# Redesigning a minibinder for an Alistipes glycosyltransferase

The target is a glycosyltransferase from Alistipes.

Target sequence: MSSIITKFAALIKDKQYKDFKLYVIGQGPLEEQLKRQSIISDTQNNIIFTGFLPHVQMSEYTAHAKALLINTYQDNNMVSIPETLSCGTPVISNTVPTNSYIINSHQLGIAKDNWDEHDLKEIIANNSFYVKNCIAYRDNLANSHIAQTFLDIFQDKKIAENIK

Starting binder sequence: SLSFKELFDDPDSQVIVVYLGEPRPDEEEKRRFEEEFLRLAGISEEAALDYLVSRVLNSPAAYLPFFRYIFERYFLN

Modelled complex:
């Protein structure tokens, strides 16, 4: 797995971006590996490990950020993609997550394999464009989910009536 | 309603984030969500519904199950 720490380290070697911070939010077995990588990359002063945060505080950090980064081997549908986009924050992801396709199709960030610091610079330099797209898209996410919730509730009641 | 970006964004922000786990509210956040809904419903049904929708708009994967629970409990029964 390509390290997000190494990609971030490449960004802050450019003087224009030297004061950028990477917030690693949460806890898990990867935490110690990422800390070691930050030391090896000489980036420990730019990388903040927050530990566990309540969901609301995670969302506040995410909304304040220029981007959320994903680089994973698991071809899962990732909850963090729609959650971040609904906050109005662009996503940079590899294409392994099964729901990563929405990022490029709606210009909500960049989804591509082997993304790097040039993609970070693109999202940072043109952040308002991607943010505007994310805000416009979140209504589609919410409206679709609300409609599906109504359909699921209706279907459950119809099923119960038919079981009699 | 305002997105979290509109509330918390700083155009001069120099912050990037990564998650070690998937975002999800805990049971205390669920309880606070229902309590605020009930408080608003005591003022106005429209205010309570606007609150439900605004939370889902800002965090659909986390809050849609809460919306479904509230909707079934208070609007279909």
């Amino acid at each position: 797995m390509s390290s997000i720490i190494t990609k971030f380290a490449a960004l802050i070697k450019d003087k224009q971006y030297k004061d950028f911070k990477l917030y690693v939010i949460g806890q898990g077995p990867l935490e110690e590996q990422l800390k070691r990588q930050s030391i090896i990359s000489d980036t420990q002063n730019n990388i903040i490990f927050t530990g566990f945060l309540p969901h609301v505080q995670m969302s506040e950090y995410t909304a304040h950020a220029k981007a959320l980064l994903i680089n994973t081997y698991q071809d899962n549908n990732m909850v963090s993609i729609p959650e971040t986009l609904s906050c109005g924050t662009p996503v940079i992801s590899n294409t392994v997550p099964t729901n990563s396709y929405i990022i490029n199709s709606h210009q909500l960030g960049i989804a591509k394999d082997n993304w790097d610091e040039h993609d970070l610079k693109e999202i940072i330099a043109n952040n308002s464009f991607y943010v505007k797209n994310c805000i416009a898209y979140r209504d589609n996410l919410a409206n679709s989910h609300i409609a599906q919730t109504f359909l699921d509730i209706f279907q459950d009641k119809k099923i119960a009536e038919n079981i009699k | 309603s305002l997105s979290f970006k509109e509330l918390f964004d700083d155009p001069d922000s120099q912050v990037i984030v990564v998650y070690l786990g998937e975002p999800r509210p805990d049971e205390e956040e669920k309880r606070r969500f229902e309590e605020e809904f009930l408080r608003l419903a005591g003022i106005s049904e429209e205010a309570a519904l606007d609150y439900l929708v605004s939370r889902v708009l800002n965090s659909p994967a986390a809050y849609l199950p809460f919306f479904r629970y509230i909707f079934e409990r208070y609007f279909l029964n």

All structures and binding changes here are computed predictions, not laboratory measurements.

## Trial 1

What does K5N/R24E, in two binder loops, do to the starting design?

The modelled interface deteriorates. Binder K5 had hydrogen-bonded to target T89 and the backbone of A63 and A65, while binder R24 only grazed the target. The variant cannot be placed reliably, so the cause is unclear, and both substitutions are dropped.

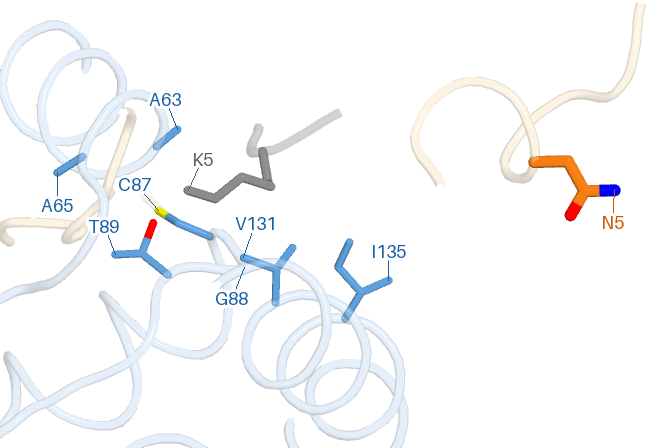
K5N is overlaid on the earlier pose near target A63, A65 and T89, with the old side chain gray, the new one orange and target residues blue. Here and below, any dashes link polar atoms that lie close in one sampled model; the text follows the consensus of the predictions, so the two can differ.

## Trial 2

How does L7Y/V15E/V18I fare, changing a loop and the binder's strand?

Predicted affinity holds about level, and the starting design stays. E15 trades nonpolar contact with target H64 and A65 for a hydrogen bond to H64, and I18 reaches target I4 and L69. Both preserve their backbone pairing with the target, which may explain the tolerance. Position 7 makes no lasting contact.

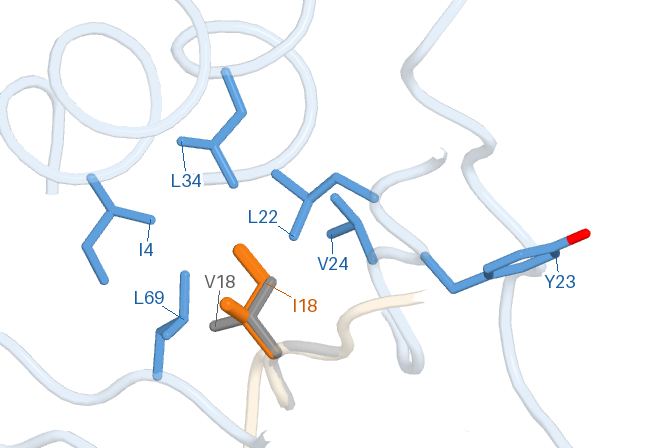
V18I is shown among target I4, L22, V24 and L69.

## Trial 3

Does L2V/E72L, in the first loop and third helix, make a difference?

The modelled interface is essentially unchanged, and neither substitution is kept. Neither position engages the target steadily, before or after.

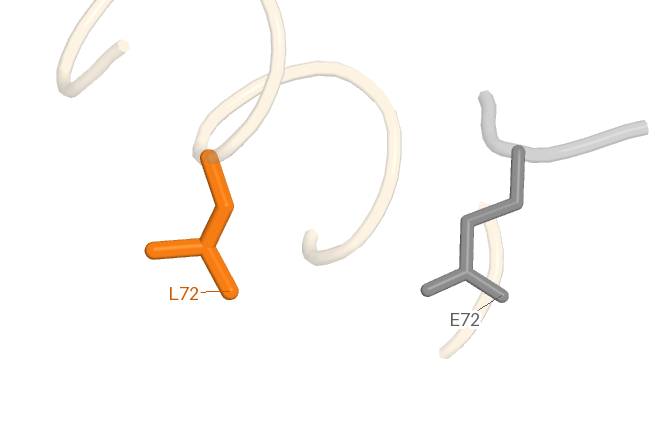
E72L is shown with the old binder overlaid on the new pose and no target residue close enough to draw.

## Trial 4

What follows from D10S/E22K/L64F, in two loops and the third helix?

Predicted affinity decreases. Binder E22 had hydrogen-bonded to the backbone of target V79 and S80, and lysine cannot replace a carboxylate as an acceptor. However, binder D10 and L64 also touched target H64 and H145, respectively, and the new pose is uncertain, so any of the three could be responsible.

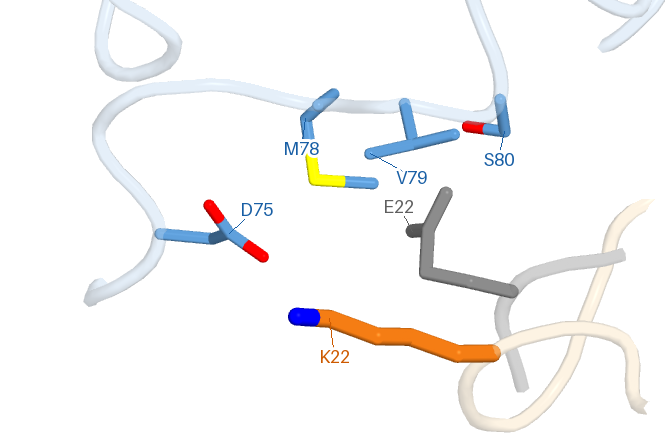
E22K is shown beside target M78, V79 and S80.

## Trial 5

What happens when two earlier substitutions join a loop change in K5N/V18I/S59M?

The modelled interface improves greatly, making this the best design so far. N5 gives up the lysine's hydrogen bonds, while the larger I18 exchanges target L22 for I4 and L69. M59 replaces serine's hydrogen bonds to target H55 and E83 with packing against H55 and a backbone bond to target N143. Binder E45 and L49 also gain contact with target F154.

Only S59M is new, which makes it a plausible contributor, but the gain belongs to the combination, and all three carry forward.

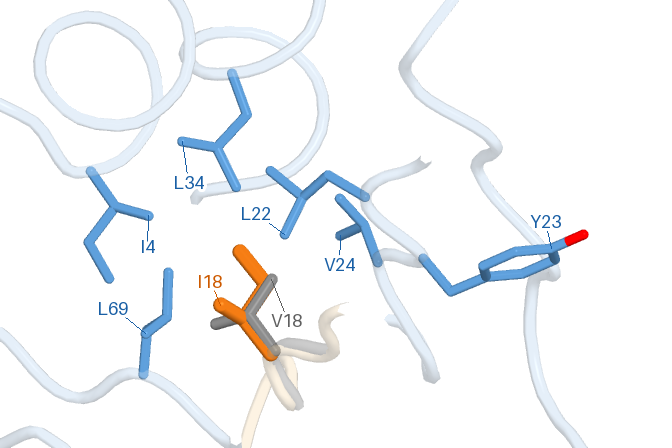
V18I is shown with target I4, V24 and L69.

## Trial 6

How does Q14N/L20P/E22D affect the loops flanking the strand?

Predicted affinity decreases sharply, and no dependable pose emerges. Binder L20 had lain against target V24, G26, Q27 and E31, pairing its backbone with I25. Proline lacks an amide hydrogen and could disrupt that pairing, though shortening binder Q14 and E22 may also cost contacts.

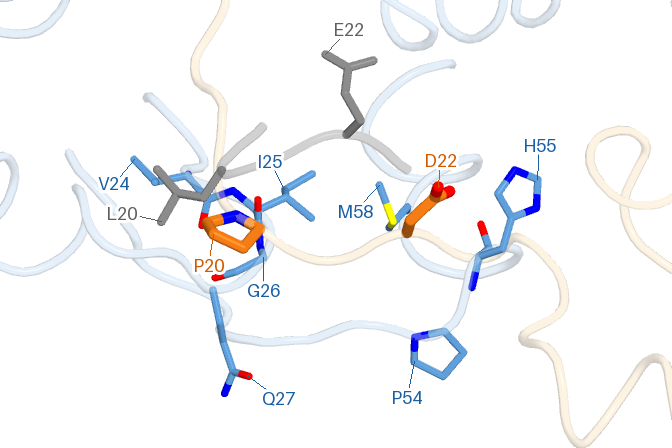
L20P and E22D are overlaid on the earlier pose near target I25, G26 and Q27.

## Trial 7

What comes of the hydrophobic loop substitutions L2F/E22I/P60V?

The modelled interface deteriorates. F2 finds target A147 and L151, and V60 adds a backbone bond to target E83. I22, however, cannot make glutamate's hydrogen bonds to target V79 and S80, a loss that may outweigh those gains.

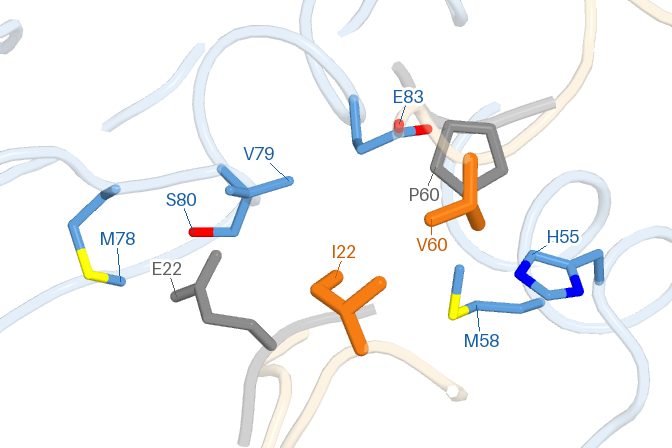
E22I and P60V are shown with target H55, V79, S80 and E83.

## Trial 8

And if L20E/N58R introduces charges after the strand and in the second helix?

Predicted affinity decreases steeply. Binder N58 had hardly met the target, whereas L20 was well packed, so putting a charge in leucine's place is the likelier problem. Without a trustworthy pose, that remains an inference.

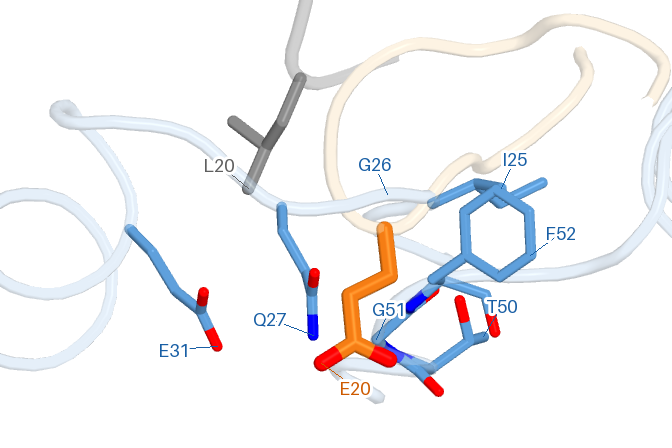
L20E is overlaid on the earlier pose beside target G26, Q27 and E31.

## Trial 9

What is the effect of F8Y/V53A, which adds a hydroxyl and trims a side chain?

The modelled interface deteriorates badly. Binder loop residue F8 had rested on target E60 and A63, and helical V53 on target L151. Either change could disturb nonpolar packing, but the variant's placement is too uncertain to tell.

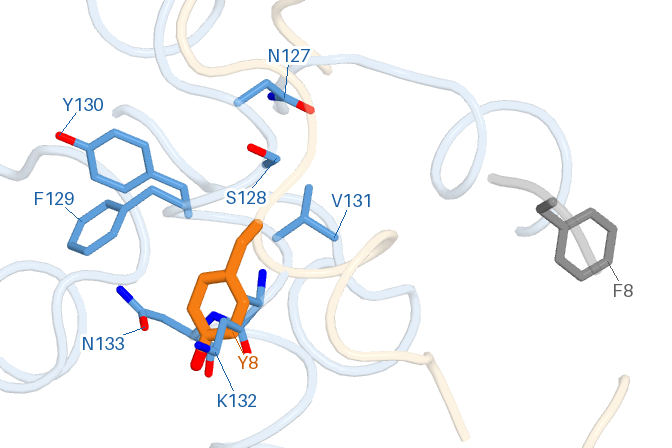
F8Y is overlaid on the earlier pose near target Y130, V131 and K132.

## Trial 10

Does rewriting the first loop with L2P/S3F/N5K matter?

Predicted affinity barely moves, so the trial 5 design stays. Restored K5 regains its hydrogen bonds to target A63, A65 and T89, F3 meets target R138, and P2 has no steady partner. This suggests that asparagine at position 5 is not essential to the earlier gain.

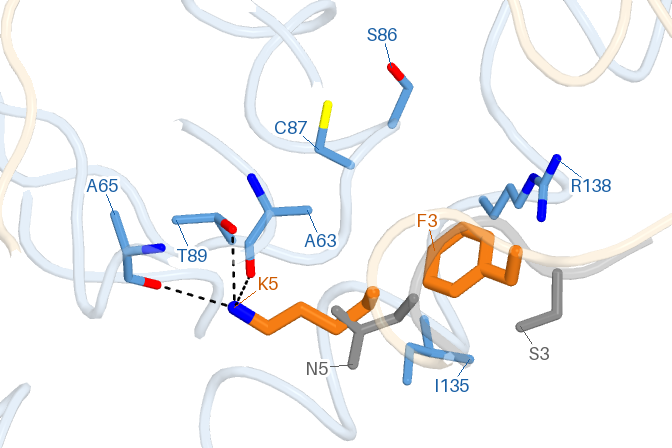
N5K and S3F are shown with target A63, A65, T89 and R138.

## Trial 11

How do the helix substitutions R55K/A61L turn out?

The modelled interface deteriorates severely. L61 gains contact with target P82 and E83, and K55 loses only a glancing touch. Elsewhere, binder E29 and M59 let go of target H55, so the bulkier leucine may be shifting its surroundings.

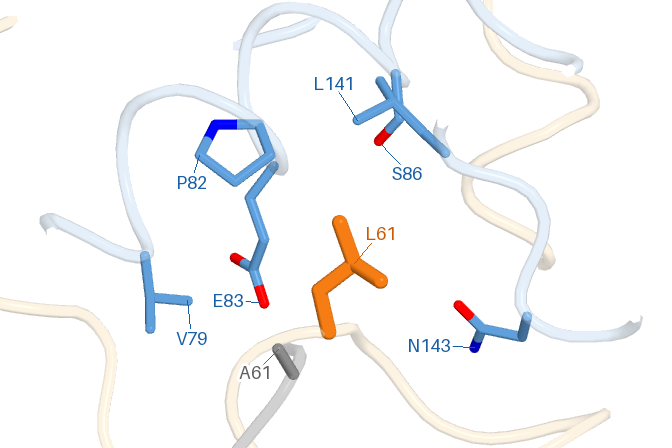
A61L is shown near target P82, E83 and N143.

## Trial 12

What do two aromatic rings bring in D12F/L57F?

They bring a large decrease in predicted affinity. F12, in a loop, finds no stable partner, and helical F57 meets the same target S144 and A147 as leucine did. Hydrogen bonds from binder P11 to target K66 and binder E29 to target H55 disappear, which may contribute.

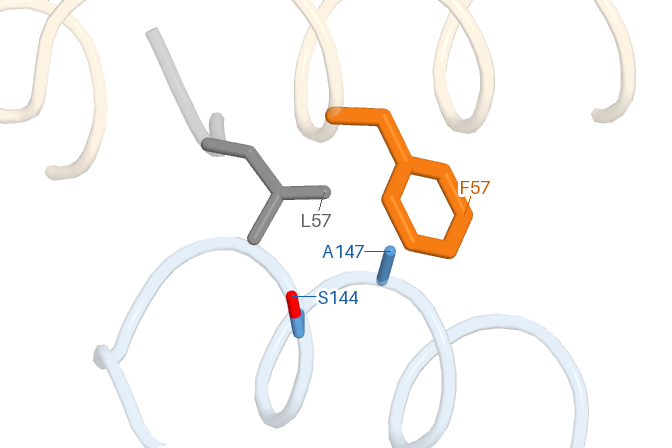
L57F is shown beside target S144 and A147, with the old binder overlaid on the new pose.

## Trial 13

Where does Q14S/L20F/L52V lead?

Predicted affinity decreases greatly, leaving no reliable pose. Binder Q14 had contacted target D19 and F20, and helical L52 had met target F150. Both shrink while position 20 grows, so the cause is unresolved, although every variant replacing L20 has now fared much worse.

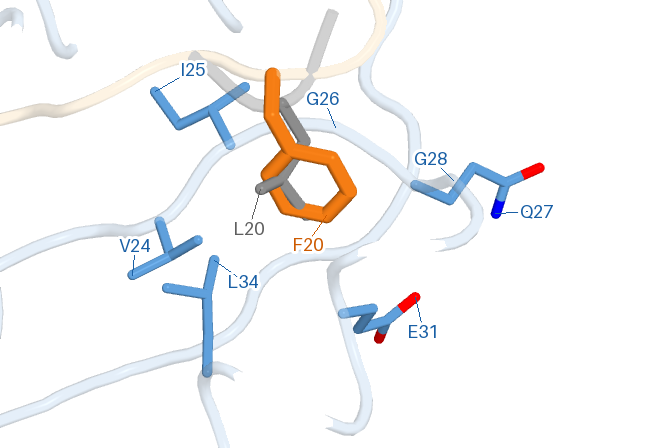
L20F is shown among target V24, G26, Q27 and E31.

## Trial 14

What about D10Q/R68V/F71M, in the first loop and third helix?

The modelled interface deteriorates. Q10 hydrogen-bonds to target H64, V68 meets target F150, and M71 retains the ring's partners, target F150 and I153. These contacts do not explain the decline, though binder E29 again releases target H55.

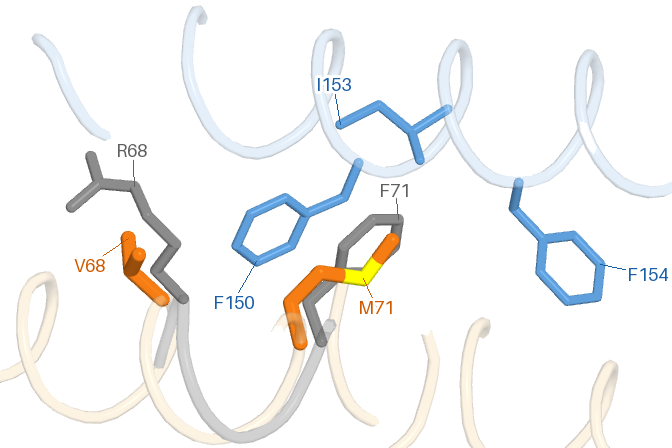
F71M and R68V are shown near target F150, I153 and F154, with the old binder overlaid on the new pose.

## Trial 15

How does the chemically conservative pair Q14N/I16L perform?

Predicted affinity decreases markedly. Backbone pairing survives, but the shorter N14 loses target D19, and L16 trades target L22 for K66 and A67. Isoleucine's branching near the backbone favors strands and may fit better here, though the two substitutions are not tested separately.

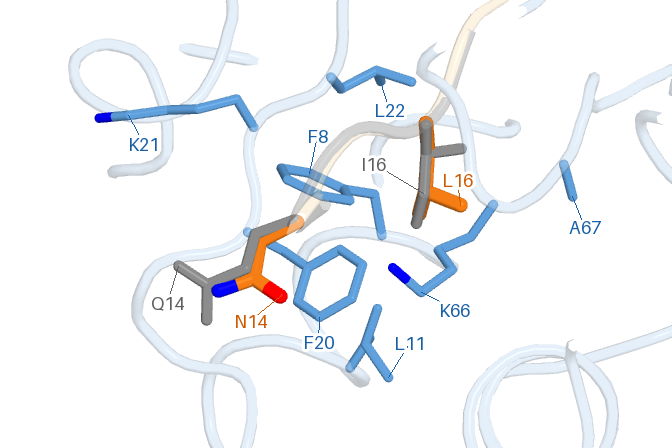
I16L and Q14N are shown with target F8, F20, L22 and K66.

## Trial 16

What does a shift toward positive charge through D9N/E22R/E46R do?

The modelled interface deteriorates sharply. N9 and R46 merely brush the target, while R22 loses glutamate's hold on target M78, V79 and S80. This again suggests that the site needs a hydrogen-bond acceptor.

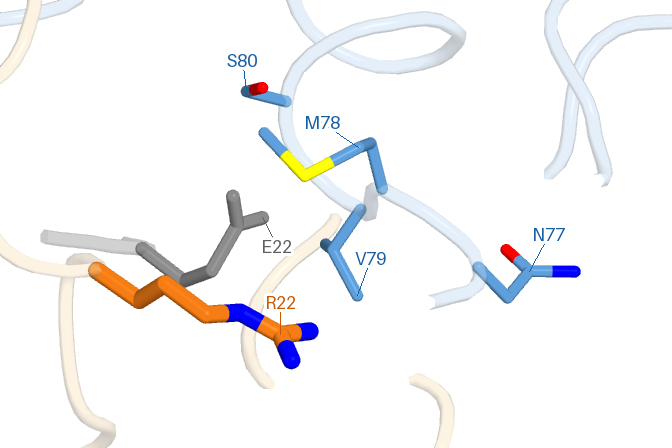
E22R is shown near target M78, V79 and S80.

## Trial 17

What results when E45K/E46Q replaces two acids in the second helix?

Predicted affinity increases, and both substitutions join the best design so far. K45 stays against target F154 but gives up a salt bridge with target K157, while Q46 gains a hydrogen bond to target K158. Binder E29 and M59 release target H55, but this time binder D26 takes over the bond to its backbone. Binder E22 also adds a bond to target S80. Together, these gains may outweigh the lost salt bridge.

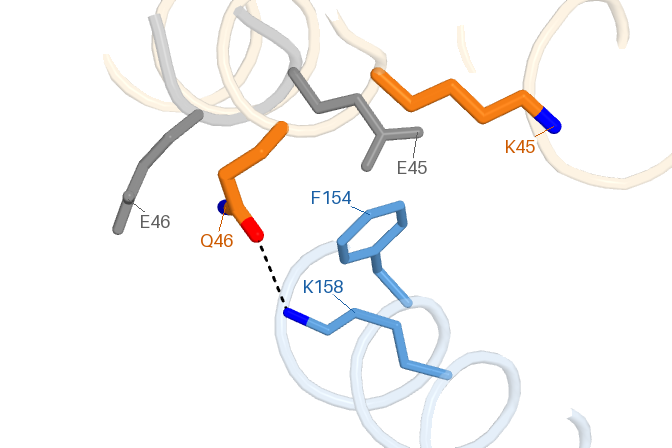
E45K and E46Q are shown beside target F154 and K158, with the old binder overlaid on the new pose.

## Trial 18

How does the design respond to Y19I/A62N, in the strand and third helix?

The modelled interface deteriorates greatly. I19 keeps target M58 and L68 but loses I25, S80 and tyrosine's hydrogen bond to T62, probably because it is shorter and has no hydroxyl. N62 touches target V79 but loses alanine's backbone bond to target E83, so both may contribute.

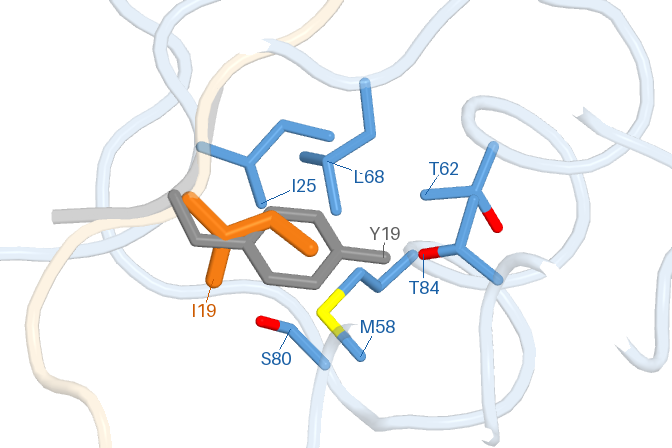
Y19I is shown among target I25, M58, T62, L68 and S80.

## What this target wants

The best design overall comes from trial 17. It carries K5N/V18I/E45K/E46Q/S59M, and its predicted affinity is far above the starting design's.

Final binder sequence: SLSFNELFDDPDSQVIVIYLGEPRPDEEEKRRFEEEFLRLAGISKQAALDYLVSRVLNMPAAYLPFFRYIFERYFLN

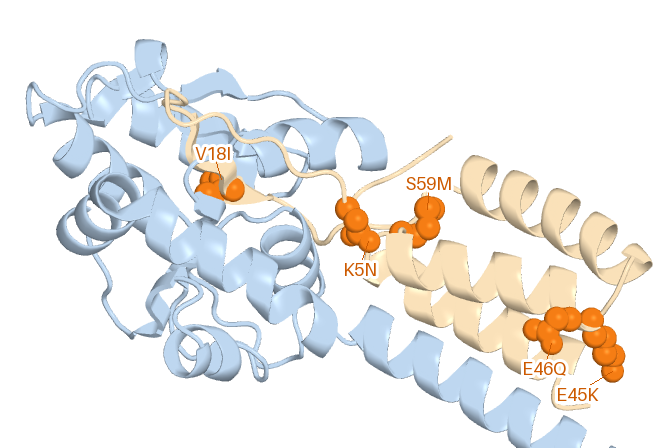
The final complex shows the target in pale blue and the binder in pale orange, with substituted side chains as orange spheres.

The predictions favor a binder strand that pairs with target K21 to I25 on one side and K66 to L69 on the other. Its preferred side chains are branched and hydrophobic at positions 16 to 18, followed by tyrosine at 19, with Q14 and L20 on the flanks. Beyond it, they favor glutamate at 22 for the backbone of target V79 and S80, and an acceptor such as D26 for the backbone of target H55.

On the binder's helices, nonpolar L49, L52, V53, V56 and F71 cover the target helix around F150 and F154. The favored combination also includes K45, Q46 and M59, with small A61 and A62 offering their backbones to target E83.

The predictions argue against replacing binder L20 or E22, shrinking Q14 or Y19, or adding bulk at positions 57, 61 and 62. Because every trial combines substitutions, these preferences for single positions remain inferences.